# A minibinder at the cysteine-bearing loop of a DUF1450 protein

A cysteine set between a glycine-serine pair and an asparagine-proline pair marked the binding site on the target, a DUF1450 domain-containing protein from Chloroflexota. The starting design was a helical minibinder of 78 residues. Every statement about binding here derives from predicted structures, and nothing was measured.

Target sequence: MLDSKIRVSLKYCGSCNPLIDLSKIGNELKEAVRKDNDLKLVSPEGNDIDTMIILCGCPRACGNKEEIRTKAKQSIVVAAETIDMVPVAEKDISTAVMKKLKSLTGSPKKS

Starting binder sequence: NNVFSARERRRIRRIARRWKNNLLAYADNDDDLSRRERRRIRRFAHLLDSLSTRELRRVIRLARRHDYHFDFYLELLQ

Computed backbone of the complex, before any changes:
């Protein structure tokens, strides 16, 4: 059975730094993925992960390790108030991550 | 000597609340944690609710030195 949904996983790092609300952001991302018909939330321990979203409270992205990144075809790294080194206000993090996720997954097949 | 302004007390309590919620999210969602590690993280998260403002400030200062990584400060449960 062909499954065309994009497989998204969410990995929390061991830094629970309260600079950002990781619980709120994580819940917002899970809900947004579940509501999108083109996306599917999968376990970070599973196979065939298309995009790994890595949530780190610390600005140094301590959870952004090669062994985590290699579990997925692509990654998006939140480190405190940044997404892939680009500053983003805390209130906008979940929206910006979802925008980047959809941009990555729609590139050649959804133009 | 031990007096915190109302603003500082609110700030400390806000940090502790976010920290607790982040710890619980980590314990609930990270696949690499052992059962024992998850239990200790959850226990520490709930302990934060029982600490005085003075105790919270002390624990927060220690945790900041370790980027809030739980494995460096879980000895505080003792």
């Amino acid at each position: 059975m062909l499954d065309s949904k994009i497989r998204v996983s969410l990995k929390y790092c061991g830094s629970c730094n309260p600079l950002i609300d990781l619980s709120k952001i994580g819940n917002e991302l899970k809900e947004a993925v579940r509501k999108d018909n083109d996306l599917k939330l999968v376990s970070p321990e599973g196979n065939d992960i298309d995009t790994m979203i890595i949530l780190c409270g610390c600005p140094r992205a301590c959870g952004n390790k090669e062994e985590i990144r290699t579990k997925a075809k692509q990654s998006i790294v939140v480190a405190a108030e940044t997404i892939d080194m680009v500053p983003v206000a805390e209130k906008d993090i979940s929206t910006a991550v979802m925008k980047k996720l959809k941009s990555l997954t729609g590139s050649p097949k959804k133009s | 000597n031990n007096v915190f302004s109302a603003r500082e007390r609110r700030r400390i309590r806000r940090i502790a609340r976010r920290w607790k919620n982040n710890l619980l999210a980590y314990a609930d969602n990270d696949d690499d944690l052992s059962r024992r590690e998850r239990r200790r993280i959850r226990r520490f998260a709930h302990l934060l609710d029982s600490l005085s403002t003075r105790e919270l400030r002390r624990v927060i200062r220690l945790a900041r030195r370790h980027d809030y990584h739980f494995d460096f400060y879980l000895e505080l449960l003792q």

The cysteine, C16, lay in a target loop running from C13 to D21. The binder's first helix rested along this loop and reached the target's Y12, S23 and K30. The binder's acidic D30, D31 and D32 faced the target's K11 and S43 to E45, while a separate binder loop, including D67 and Y68, met S15, N17, P18 and R60.

A script chose the mutations, all of them in the binder. Each mutant was built on and compared with the template, meaning the best design up to that point.

## The binder loop facing S15 and P18

The D67P mutant ranked worse than the starting design. The binder's D67 had made a backbone hydrogen bond to the target's S15 and a salt bridge with R60. Proline has no charge or amide hydrogen and restricts the backbone, so it may have disturbed both interactions. The mutant could not be placed reliably on the target, which left its own contacts unknown.

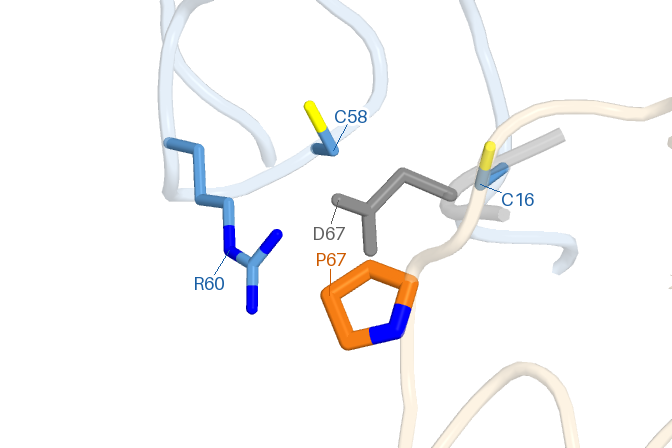
Binder mutation D67P near C16, C58 and R60, with the old side chain in gray, the new one in orange and target residues in blue. Dashes in these pictures mark polar contacts in a single prediction; the description keeps to bonds found in a majority of the models.

With Y68L, at the next loop position, predicted binding was weaker. The tyrosine had rested against the target's N17 and P18, and the mutant had no well-defined binding mode. Aromatic rings stack well on proline, and the shorter, branched leucine may have been a poor substitute for that flat surface. The starting design remained the template.

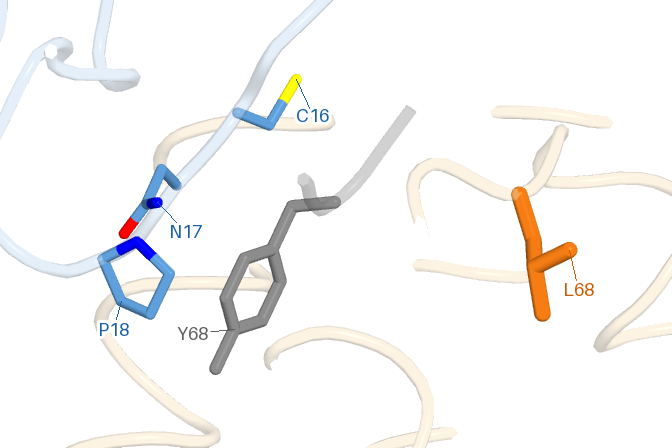
Y68L beside target C16, N17 and P18, with the mutant laid onto the earlier design's pose.

## The first helix and its flanking loops

D30S, in the loop after the first helix, came out ahead in the prediction. The aspartate had formed a salt bridge with the target's K11, whereas serine only grazed Y12. An unfavorable approach between the binder's D31 and the target's E45 also disappeared. Thinning this run of negative charges may have been worth more than the salt bridge, particularly as D32 could also pair with K11. This mutant became the template.

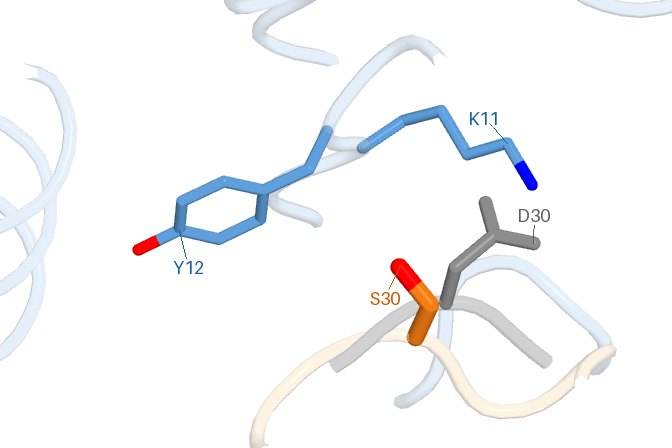
D30S with target residues K11 and Y12.

On the new template, D67P ranked far worse. It replaced the residue bonded to the target's S15 and R60, and again no trustworthy complex emerged. Serine at position 30 did not make up for it.

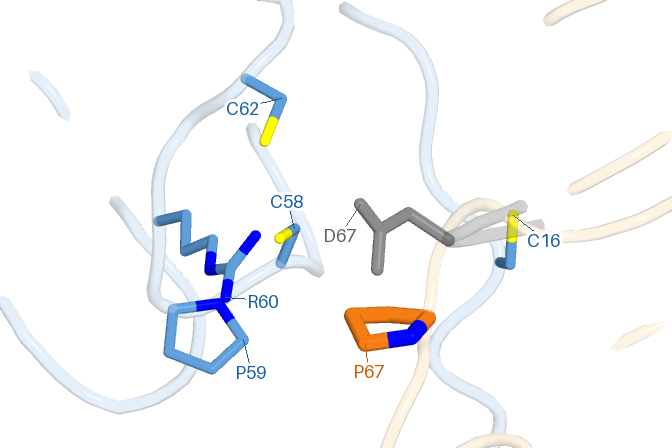
D67P among target residues C16, C58, P59, R60 and C62.

The W19F mutant, altered in the first helix, was expected to be a stronger binder. Tryptophan had touched the target's C16 and P18, while phenylalanine retained only C16. New contacts appeared elsewhere, joining the binder's Y68 to C16, F70 to G14 and D31 to P44. The smaller ring plausibly let the rest of the binder settle closer while still offering a nonpolar face to the cysteine. W19F was carried forward.

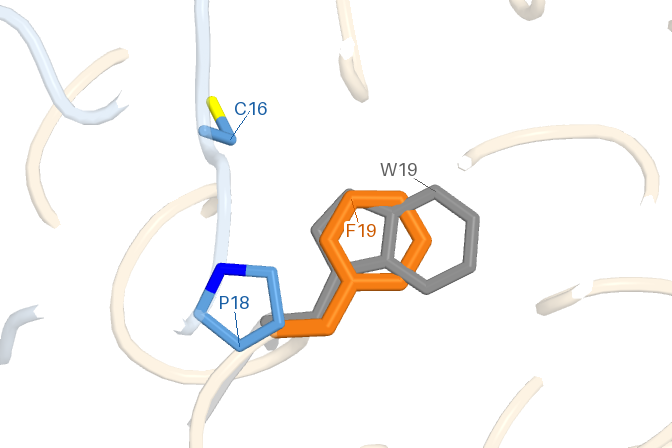
W19F next to the target's C16 and P18.

## Around C16 and R60

D67P combined with Y73M fell far behind in the prediction. In this template, D67 lay against the target's C58 and C62 as well as bonding to S15 and R60. Y73, in the binder's fourth helix, had no persistent contact with the target. The double mutant's placement was uncertain, and the effect of methionine could not be separated from that of proline.

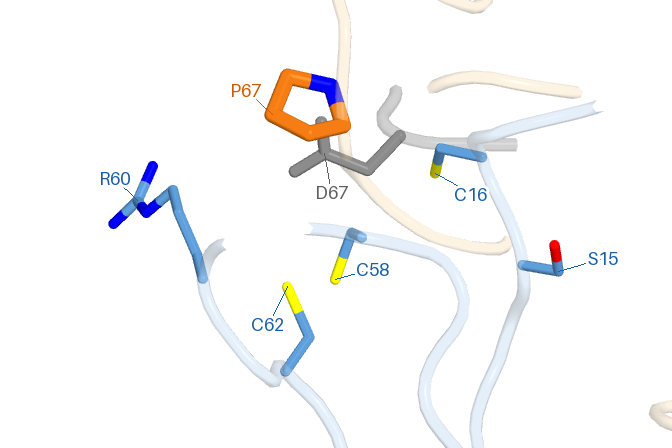
The D67P mutation of the double mutant, with target S15, C16, C58, R60 and C62.

D67P alone also ranked far worse on that template. With the aspartate that had engaged S15, C58, R60 and C62 gone, no dependable arrangement was found. Proline was therefore sufficient for a large setback, and the effect of Y73M remained unknown.

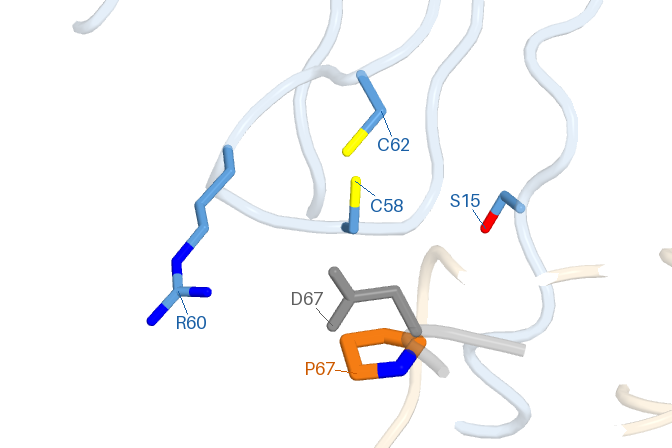
D67P facing target residues S15, C58, R60 and C62.

Predicted binding was far weaker when Y68L was made in the same background. The tyrosine now covered the target's C16, N17 and P18, and its backbone was hydrogen-bonded to that of C16. Leucine can in principle make the same backbone bond, yet the mutant had no reliable placement. This suggested that the ring helped seat the binder loop. The template kept both D67 and Y68.

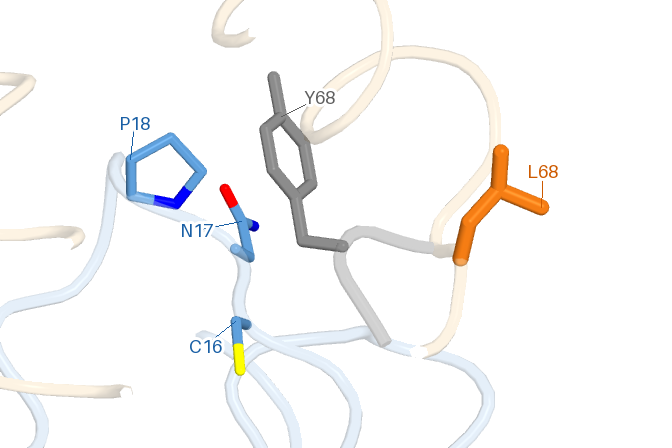
Y68L against the target's C16, N17 and P18.

## Contacts with P44, G14 and S23

The paired loop mutations D31P and F70Y ranked better. Proline preserved the aspartate's contacts with the target's P44 and E45 but gave up a hydrogen bond to S43. Phenylalanine had rested on the target's G14 and shared a backbone hydrogen bond with it, whereas tyrosine touched it only lightly in this model. Proline may have stiffened its loop and helped by removing a negative charge near E45, but neither mutation was tested alone, so neither could be credited. Both entered the template.

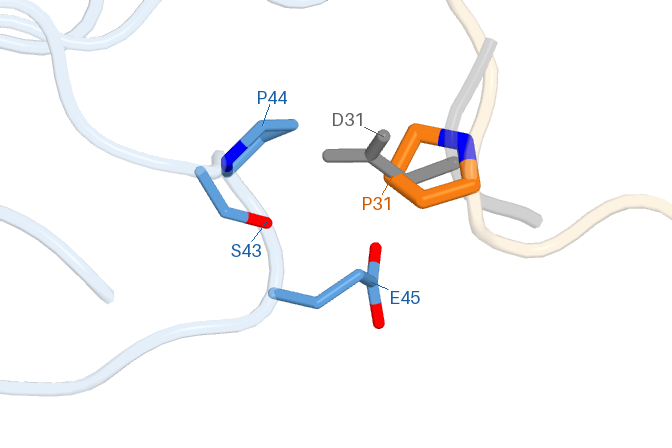
The D31P mutation of the pair, beside target S43, P44 and E45.

N21G, in the first helix, gave stronger predicted binding. Asparagine and glycine each made only marginal contact with the target's S23, so the contacts did not explain the gain. Although glycine usually destabilizes helices, this mutant became the template.

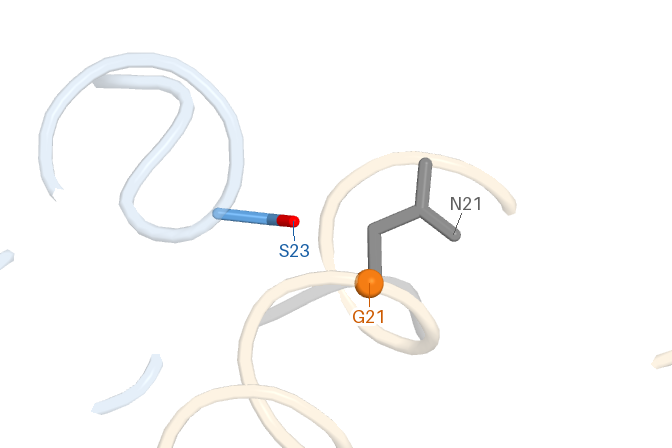
N21G near the target's S23.

## Helical positions away from the target

The R64I mutant was expected to be a far weaker binder. Neither side chain at this position in the third helix contacted the target consistently, and the binder's N22 even gained a hydrogen bond to the backbone of target S23. The contacts left the decline unexplained. A β-branched, nonpolar residue may have suited the helix poorly just ahead of the loop bearing D67.

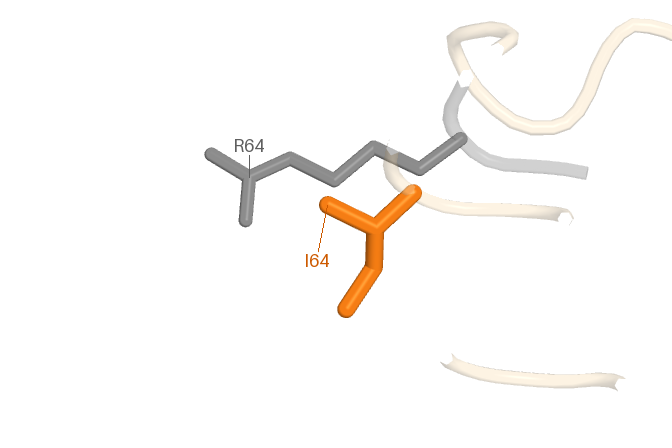
Binder mutation R64I, with no target residue close enough to be drawn.

L74I, in the fourth helix, came out behind in the prediction. Neither leucine nor isoleucine made lasting target contact, and a new contact between the binder's Y26 and the target's C13 did not account for the loss. The altered branching may have disturbed the binder's own packing. Neither isoleucine mutation was kept.

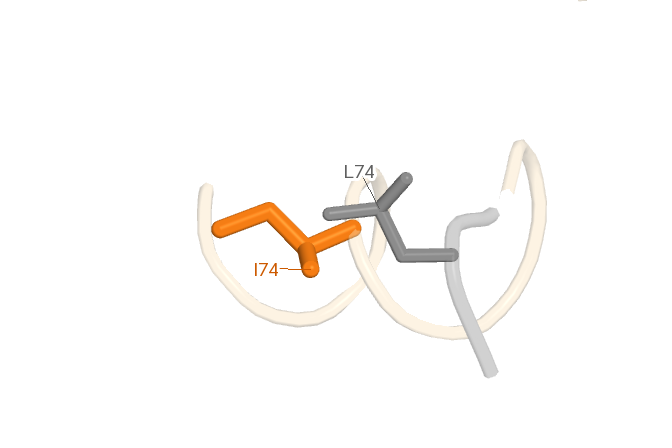
Binder mutation L74I, too far from the target for any of its residues to be drawn.

## The R60 contact and the second helix

D67P ranked far worse on the template containing G21, P31 and Y70. The aspartate had still been bonded to the target's S15 and R60, and its replacement once more left the complex poorly defined. The accumulated mutations had not made proline tolerable.

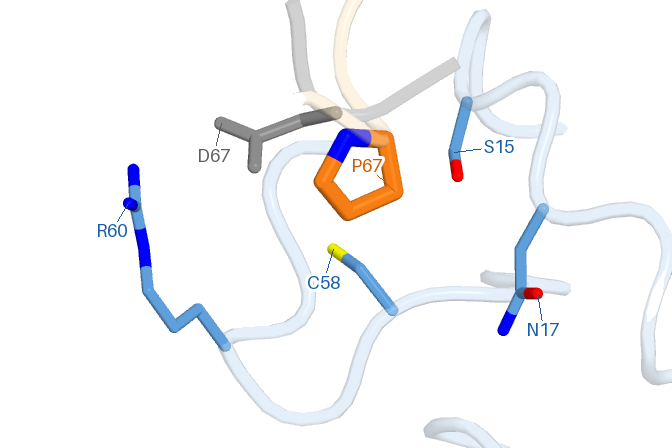
D67P with target residues S15, N17, C58 and R60.

D67Y likewise gave far weaker predicted binding. Here the new contacts could be examined: tyrosine lay against the target's N17, C58 and P59, without the bonds to S15 and R60. The first helix was affected too. The binder's R18 lost its salt bridge with E90 and its hydrogen bond to the P18 backbone, and N22 lost its bond to the C16 backbone. New contacts from the binder's F19 to P18, N22 to S23 and Y26 to C13 did not compensate. Since both tyrosine and proline fared badly, the small, charged aspartate itself probably mattered, beyond any backbone strain from proline.

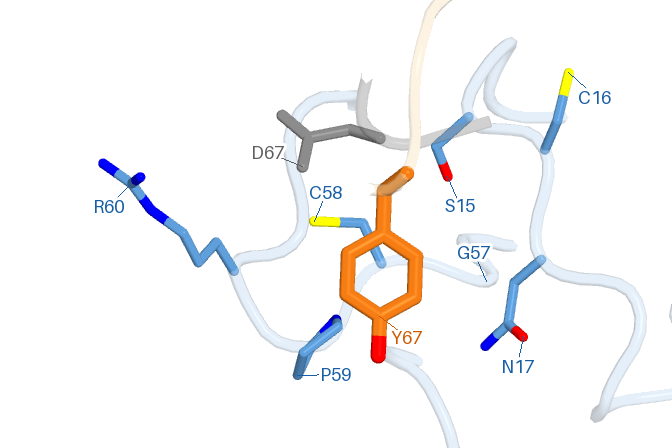
D67Y surrounded by target S15, C16, N17, G57, C58, P59 and R60.

Together, D67P and Y68L came out far behind in the prediction. They replaced the residues that had engaged the target from S15 to P18 and at R60, and no credible binding mode was obtained. Each had been unfavorable alone on earlier templates, and neither rescued the other.

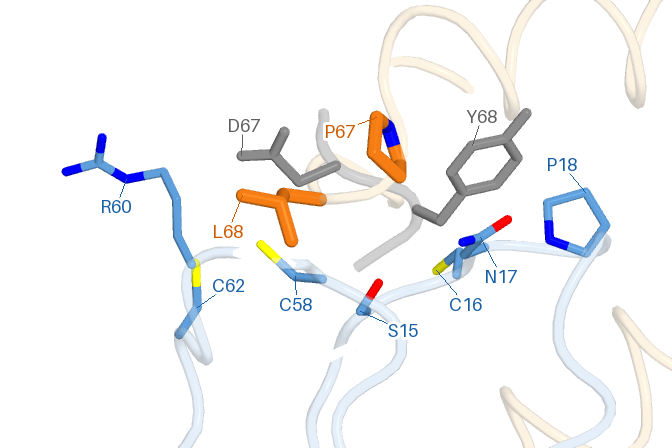
D67P and Y68L with target residues S15, C16, N17, P18, C58, R60 and C62.

S50R, in the binder's second helix, ranked about level with the template. Neither serine nor arginine held a contact with the target, consistent with a position where a longer, charged side chain mattered little. The template was unchanged.

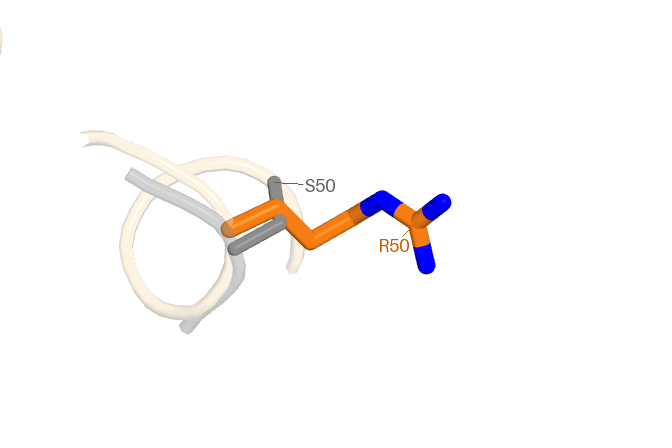
Binder mutation S50R, with no target residue near enough to be shown.

## The complete interface

The best design was the N21G mutant, which also carried W19F, D30S, D31P and F70Y. It ranked far better than the starting design, and its interface was predicted with confidence. In this model, the binder's Y70 rested on the target's G14 and made the backbone hydrogen bond seen earlier with phenylalanine.

Final binder sequence: NNVFSARERRRIRRIARRFKGNLLAYADNSPDLSRRERRRIRRFAHLLDSLSTRELRRVIRLARRHDYHYDFYLELLQ

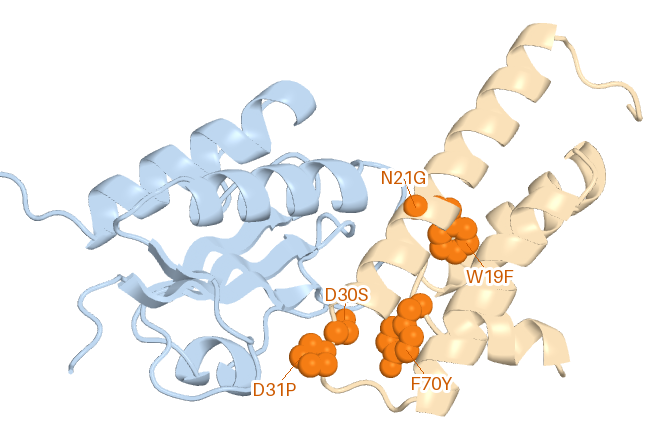
The whole final complex, with the target in pale blue, the binder in pale orange and side chains that differ from the start as orange spheres.

The predictions favored a binder that held the target's C16 loop with both a helix and a loop. In the binder loop, they called for aspartate at 67, paired with R60 and bonded to S15, and tyrosine at 68, covering C16 to P18. Both aromatic residues seen at 70 could sit on G14. In the helix, phenylalanine was preferred to tryptophan at 19, joining L23 and Y26 around C16. The binder's R18 and N22 supplied hydrogen bonds to the target backbone, and R18 also paired with E90, although L23, Y26, R18 and N22 were never varied.

Near the target's K11 and E45, the predictions favored a less acidic binder loop, with serine at 30 and D32 still bridging to K11. Proline at 31 was supported only together with Y70, and glycine at 21 was favored for no evident reason. The mutations to avoid were proline or tyrosine at 67, leucine at 68, and isoleucine at 64 or 74, even though those two helical positions lay outside the contact surface.